Nanobody variants against a Streptomyces carrier domain-containing protein

The target is a carrier domain-containing protein from Streptomyces, or possibly one domain of it. Its site consists of helical surfaces and an adjoining loop.

Target sequence: MTHNLPEPAADLLRAILEALDIPHPATVGDSEVHARVLADRVMHTVVALHGVLDEGVTRHLGIEWTTAHLRERLAEHPPTGYRTAGIPRPGGERP

Starting nanobody: EVQLVESGGGLVQAGGSLRLSCAASGFTISDHIMYWYRQAPGKEREWVAAISSGGRTDYADSVKGRFTISRDNSKNTVYLQMNSLKPEDTAVYYCNVALYSYDSGIRYYWGQGTQVTVSS

Computed backbone of the complex, before any changes:
């Protein structure tokens, strides 16, 4: 058992982790791209969380729908940068 | 400046149809979830429908199967097609978006609303 959270909550937390735990820049030049990608990821994550946590008049969507939406956004803007000092391969998706 | 402007409301008989439009300016809808809410007299505002950037939709149970949310990104406009209208659908309908920026955090934007009145 890797955790004791219900699967919908665990899946949302995994999507948030994917949004925020992106590869670090390999070079100084990559730091500006990394900052833009992280800013975009923060924006979508904050909006998604407000959507799940809102109640009453502003109640939005259930956990599963919000998780799917967040993942759609992440797929459109895949992360850049690298966790290792390896050289980036040309032709990868860039923001 | 962010603005949302709803249109297309009116008076319609039960069983009829209306199509609402929400024209957005000051931001591009293509990257955001767009929402419809409604508020009947003396009631709390309630969520009606949502559409994601990728076109995934969701609806309140009370309207599911009768209402369809859609978007036209080239016109920066969201629509709500309302079919099989009932008197309990009578309300002011609002378009809504939540936007986040580094400088201001999350902000919620609402249009002025458009009145829908369904008579028996």

All structures and binding effects here are computed, not measured. Numbering runs sequentially along each chain, not by an antibody scheme, and residues belong to the nanobody unless marked as the target's.

At the start, CDR1 and CDR2 meet the helix bearing target W65, H69, E72 and R73. CDR3 covers target M43, V46, V47 and H50, while the framework reaches the loop around target V57 and L61. Each variant is made from the baseline, the best design so far.

Variant 1 is S52N+Y102V. In CDR2, S52 rests against target W65 and H69 and hydrogen-bonds to target E72; Y102 in CDR3 has no lasting contact. Judged against the start, the predicted hold on the target is firmer, and this becomes the baseline. N52 keeps the serine's contacts and adds a hydrogen bond to target H69, while V102 stays uninvolved. The pose shifts, giving R45 a backbone hydrogen bond to target T58 and costing D31 its salt bridge to target R73. The amide's extra bond is a plausible cause, though not an isolated one.

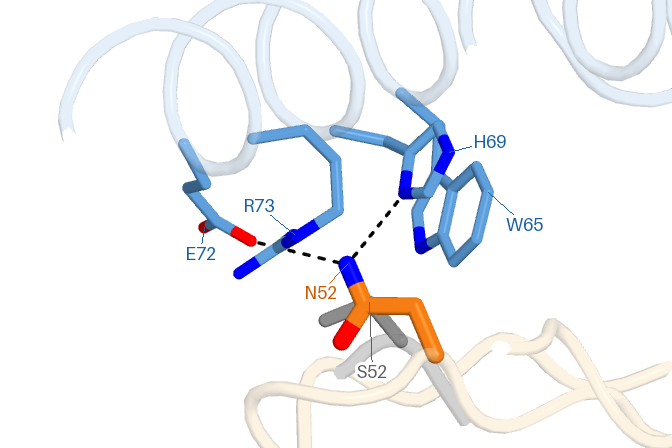
S52N near target W65, H69 and E72, with the old side chain gray, the new one orange and target residues blue. The close-ups each come from a single predicted structure, whose polar contacts are dashed; the text follows the consensus of the predictions, so the two can differ.

Variant 2 is N52F+R56N+T57I, all in CDR2. N52 bonds to target H69 and E72, R56 lies on target W65 and A68 and pairs with target E72, and the T57 backbone bonds to target W65. This is predicted to be a far weaker binder than the baseline. No reliable pose emerges, perhaps because both partners of the target's E72 carboxylate are gone.

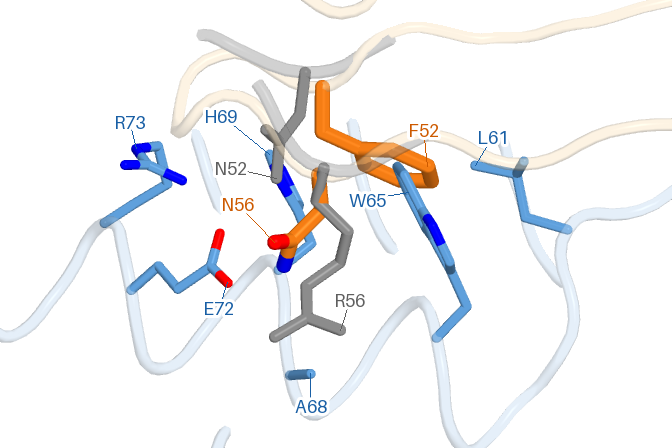
N52F+R56N overlaid on the baseline pose, near target W65, H69 and E72.

Variant 3 is Y35F+I106S. Y35 in CDR1 touches target L61, and I106 in CDR3 sits on target V47 and H50. Interaction with the target is expected to be disfavoured. F35 adds contact with target V57 and T58, but S106 only grazes target H50. A small polar residue probably cannot replace the isoleucine's nonpolar packing.

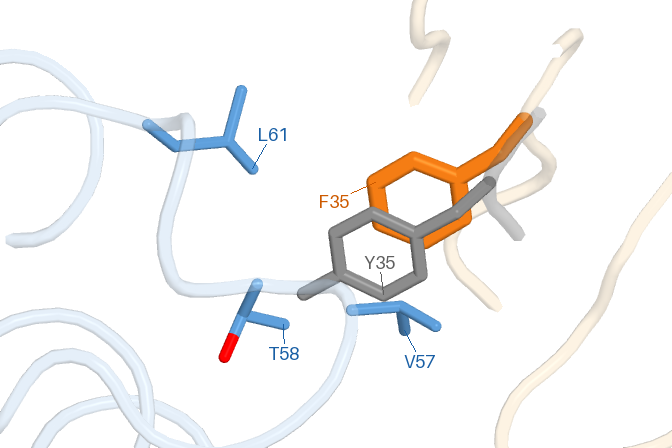
Y35F with target V57, T58 and L61.

Variant 4 is I33V+D58N+A98P, one mutation in each CDR. I33 lies against target W65 and H69, D58 meets target W65, and A98 has no stable partner. The modelled complex shows impaired binding. V33 keeps both neighbours, N58 adds a bond to the target's L61 backbone, and P98 brushes target V47. R45 loses its bond to target T58, but the contacts offer no clear explanation.

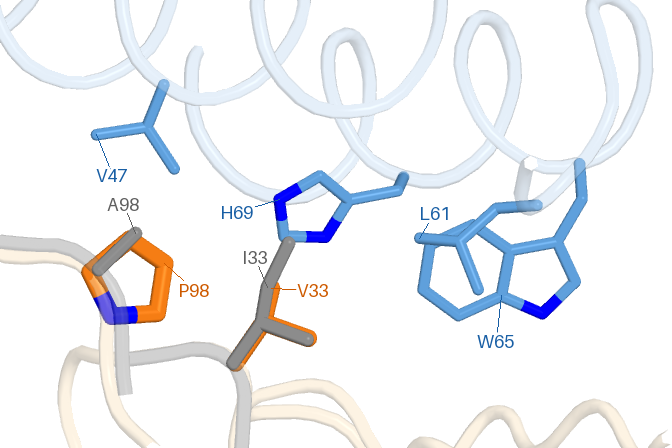
I33V+A98P with target V47, W65 and H69.

Variant 5 is I33L+S53W. I33 contacts target W65 and H69, and S53 in CDR2 hydrogen-bonds to target R73. The predicted hold is looser than the baseline's. L33 keeps the same partners, W53 spreads over target H44, H69 and R73 without the hydrogen bond, and Y35 leaves target L61. The added bulk may disturb the fit elsewhere.

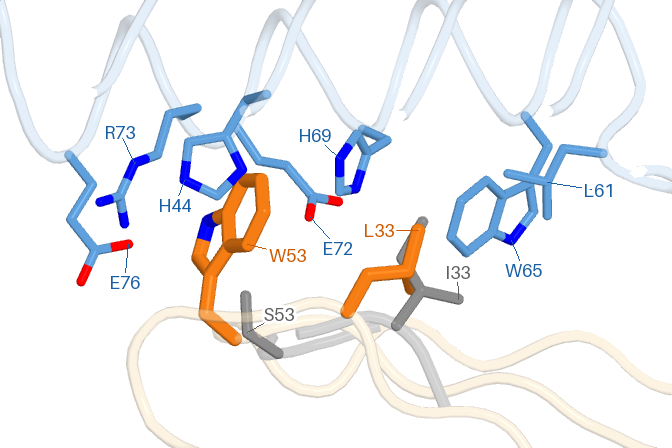
I33L+S53W with target H44, W65, H69 and R73.

Variant 6 is D31S+Y100L+V102D. Y100 in CDR3 covers target M43 and V46; neither D31 in CDR1 nor V102 makes a persistent contact. The result is a weaker predicted binder. L100 retains only target M43, S31 skims target H44, and D102 stays free. Leucine may cover this hydrophobic patch less well than a ring does.

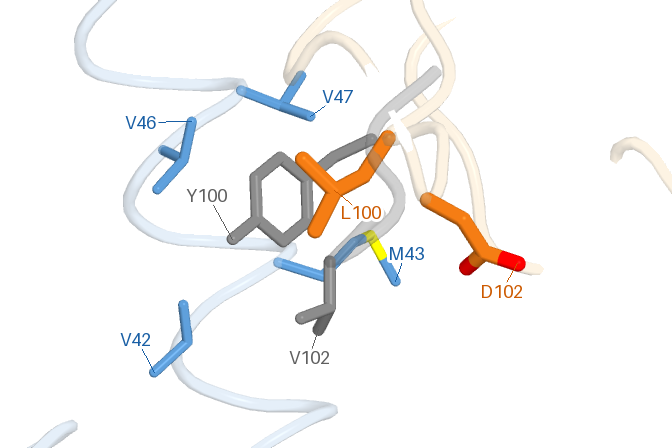
Y100L+V102D with target V42, M43, V46 and V47.

Variant 7 is N52F+Y108D. N52 bonds to target H69 and E72, and Y108 in CDR3 bonds to target D54. Interaction is predicted to be strongly disfavoured, and the nanobody cannot be placed with confidence. Phenylalanine cannot make the amide's hydrogen bonds, and aspartate would bring like charge near target D54, so either could contribute.

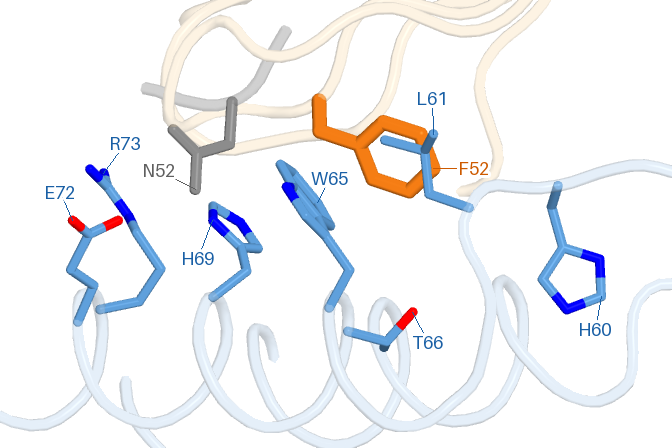
N52F with target W65, H69, E72 and R73.

Variant 8 is I33V+R56N+Y108S. I33 and R56 both lean on target W65, R56 pairs with target E72, and Y108 contacts target D54. Following these mutations, computed binding is severely impaired, with no dependable pose. Shortening all three side chains probably removes support on both sides of the site.

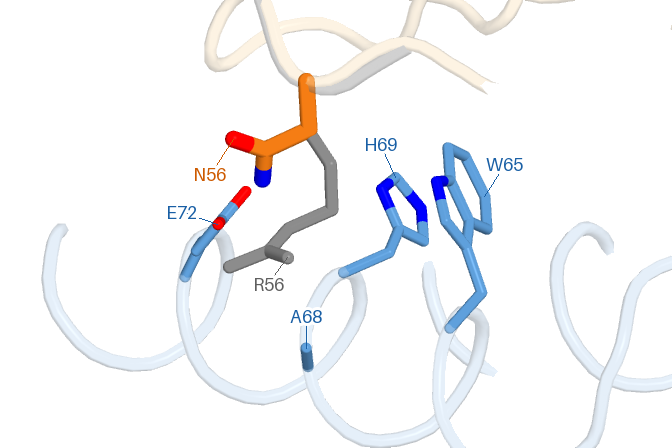
R56N overlaid on the baseline pose, near target W65, A68 and E72.

Variant 9 is N52T+R56V. Both original residues touch target W65 and engage target E72. Against the baseline, the modelled hold is far looser, and the geometry is uncertain. Valine has neither arginine's reach nor its charge, which again suggests a role for the salt bridge, although N52T may share the cost.

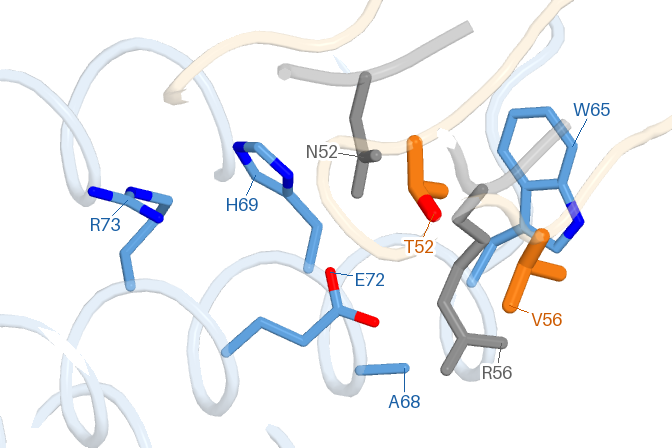
N52T+R56V with target W65, A68, H69 and E72.

Variant 10 is I33N+A50L+S53D. I33 sits on target W65 and H69, A50 in CDR2 just reaches target L61, and S53 bonds to target R73. This is expected to be a much weaker binder. Without a trustworthy pose, a polar group against the tryptophan and crowding at position 50 remain only possible reasons.

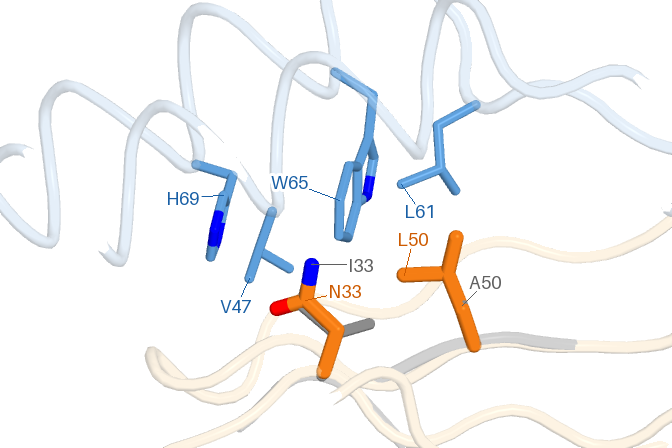
I33N+A50L overlaid on the baseline pose, near target L61, W65 and H69.

Variant 11 is D31F+Y35I+Y100N. D31 has no regular partner, Y35 meets target L61, and Y100 covers target M43 and V46. Interaction is computed to be heavily disfavoured, and no convincing pose is found. Taking both tyrosine rings off hydrophobic surfaces is a likely cost.

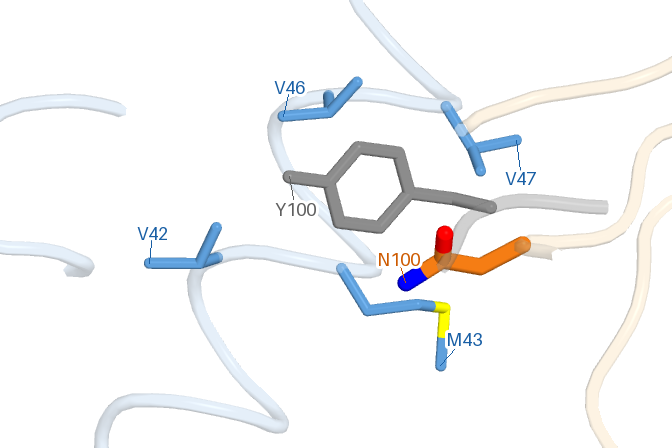
Y100N overlaid on the baseline pose, near target M43 and V46.

Variant 12 is G54N+D58E+A98S. G54 in CDR2 scarcely reaches target R73, D58 touches target W65, and A98 is unengaged. The modelled complex shows greatly improved binding, and this becomes the baseline.

N54 lies against target E72 and hydrogen-bonds to target R73, which S53 releases. The longer E58 spans target L61 and W65, and S98 bonds to target R59. D31 regains its salt bridge to target R73, and Y37 replaces R45 in bonding to target T58. Polar side chains at previously underused positions plausibly suit the two target arginines, but no single mutation can be credited.

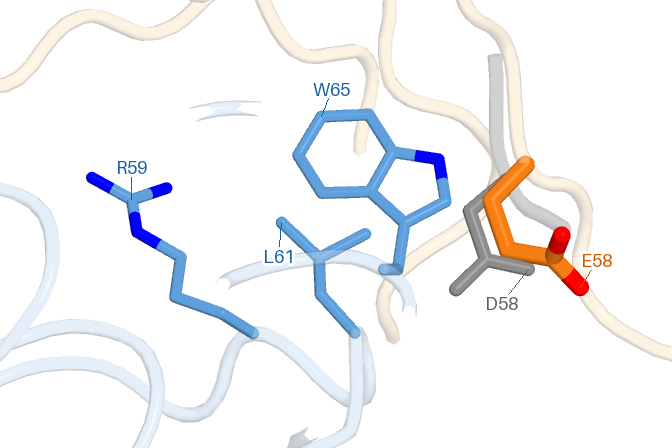
D58E with target R59, L61 and W65.

Variant 13 is Y100F+Y108E. Y100 covers target M43 and V46, while Y108 now lies along target G56 and V57 and bonds to the target's E55 backbone. Judged against the new baseline, the predicted hold is far looser. F100 keeps its patch and adds target V42, and E108 forms a salt bridge with target R59. That pairing apparently cannot make up for the lost loop contacts, the missing Y100 hydroxyl, or both.

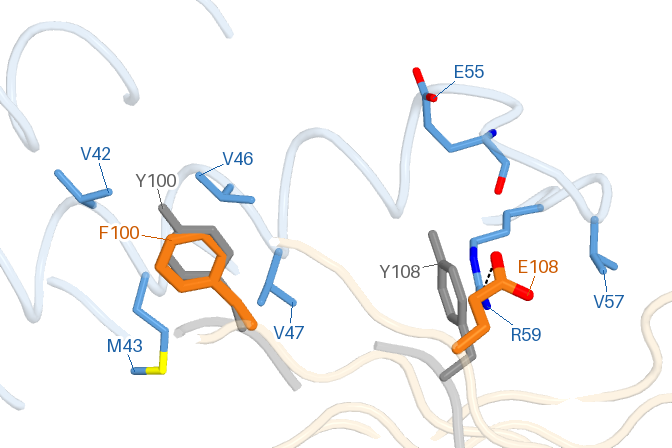
Y100F+Y108E with target M43, V46, E55, V57 and R59.

Variant 14 is Y35H+Y100F+D103V. Y35 rests on target R59 and L61, Y100 on target M43 and V46, and D103 in CDR3 has no consistent contact. This is a far weaker predicted binder. H35 trades target R59 for target V57 and T58, F100 retains its packing, and V103 stays free. Y37 loses its bonds to target T58 and R59, and N54 its bond to target R73. A disturbed polar network may be responsible.

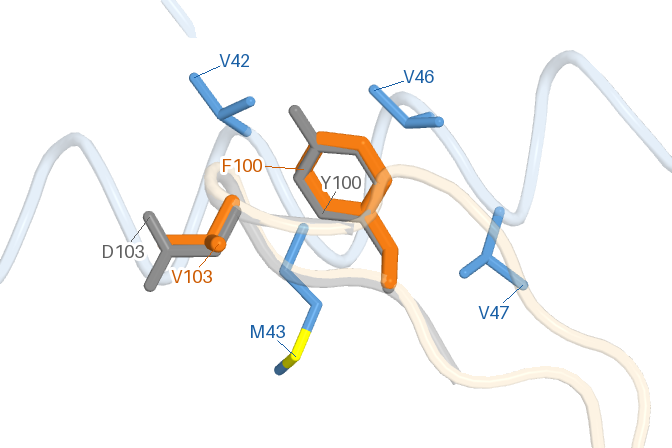
Y100F+D103V with target V42, M43 and V46.

Variant 15 is I33L+Y100F+R107T. I33 touches target W65 and H69, Y100 touches target M43 and V46, and R107 in CDR3 lacks a steady partner. Interaction is expected to be strongly disfavoured. F100 keeps its contacts and T107 gains none, but L33 loses target H69, and both D31 and N54 lose their bonds to target R73. Leucine's different branching may fit this helix less well.

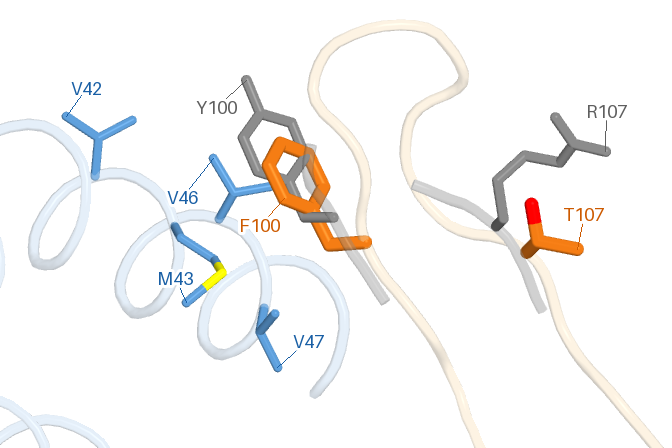
Y100F+R107T with target M43, V46 and V47.

Variant 16 is D31S+Y100F+S101G. D31 now bonds to target H44 and H77 as well as pairing with target R73. Y100 covers target M43 and V46, and neighbouring S101 is unengaged. Following these mutations, computed binding is impaired. Contacts at 100 and 101 are unchanged, while S31 only brushes target H44, R73 and E76. The missing carboxylate is a likely contributor.

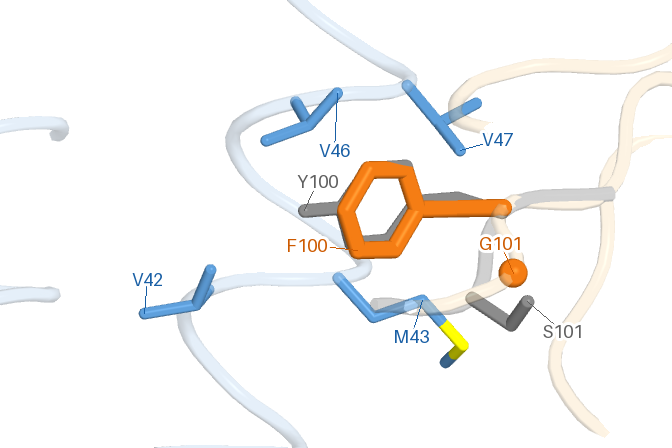
Y100F+S101G with target V42, M43 and V46.

Variant 17 is D31S+Y108E. D31 engages target H44, R73 and H77, and Y108 follows the target loop from E55 to V57. The modelled hold is far looser than the baseline's. S31 makes only glancing contacts, and E108 sits near the like charge of target D54. Glutamate at 108 accompanies a large drop with or without a salt bridge, suggesting that losing the tyrosine itself matters.

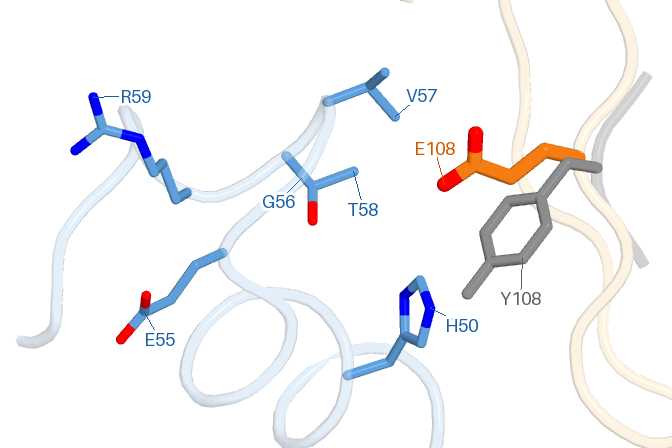
Y108E with target E55, G56, V57 and R59.

Variant 18 is I33L+I106A. I33 lies on target W65 and H69, and I106 on target V47 and H50. This is predicted to be a much weaker binder, with no well-defined pose. Altering hydrophobic packing on both helices at once is a plausible reason.

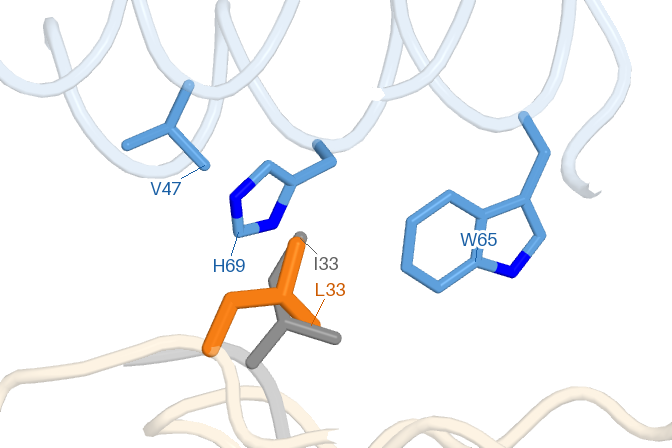
I33L with target V47, W65 and H69.

The best design overall is variant 12, carrying S52N+G54N+D58E+A98S+Y102V. Its predicted binding is far better than the starting nanobody's, and confidence in its modelled interface is moderate.

Final sequence: EVQLVESGGGLVQAGGSLRLSCAASGFTISDHIMYWYRQAPGKEREWVAAINSNGRTEYADSVKGRFTISRDNSKNTVYLQMNSLKPEDTAVYYCNVSLYSVDSGIRYYWGQGTQVTVSS

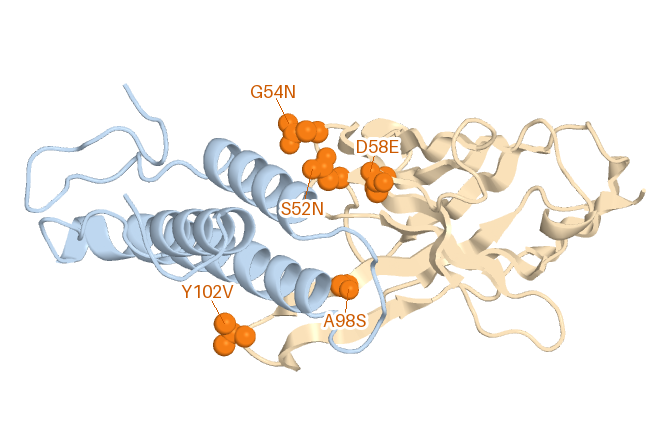
The final complex, with the target pale blue, the nanobody pale orange and side chains that differ from the start as orange spheres.

The predictions favour a binder that combines hydrophobic packing with well-placed polar partners, though mutations come in groups and each positional preference is an inference. Around target W65, H69 and E72, they favour isoleucine at 33, a hydrogen-bonding amide at 52 and a long, positive arginine at 56. Target R73 is best served by aspartate at 31 and asparagine at 54. Along the target loop, they favour tyrosines at 35, 37 and 108, a small hydroxyl at 98 for target R59, and glutamate at 58 reaching target L61. The helix from target M43 to H50 suits tyrosine at 100 and a bulky aliphatic residue at 106.

The predictions argue against large aromatics at 52 or 53, removal of R56, small residues at 106 and acids at 108. Even conservative swaps deserve caution: every variant containing I33L, I33V or Y100F has weaker predicted binding, often with the local contacts apparently intact.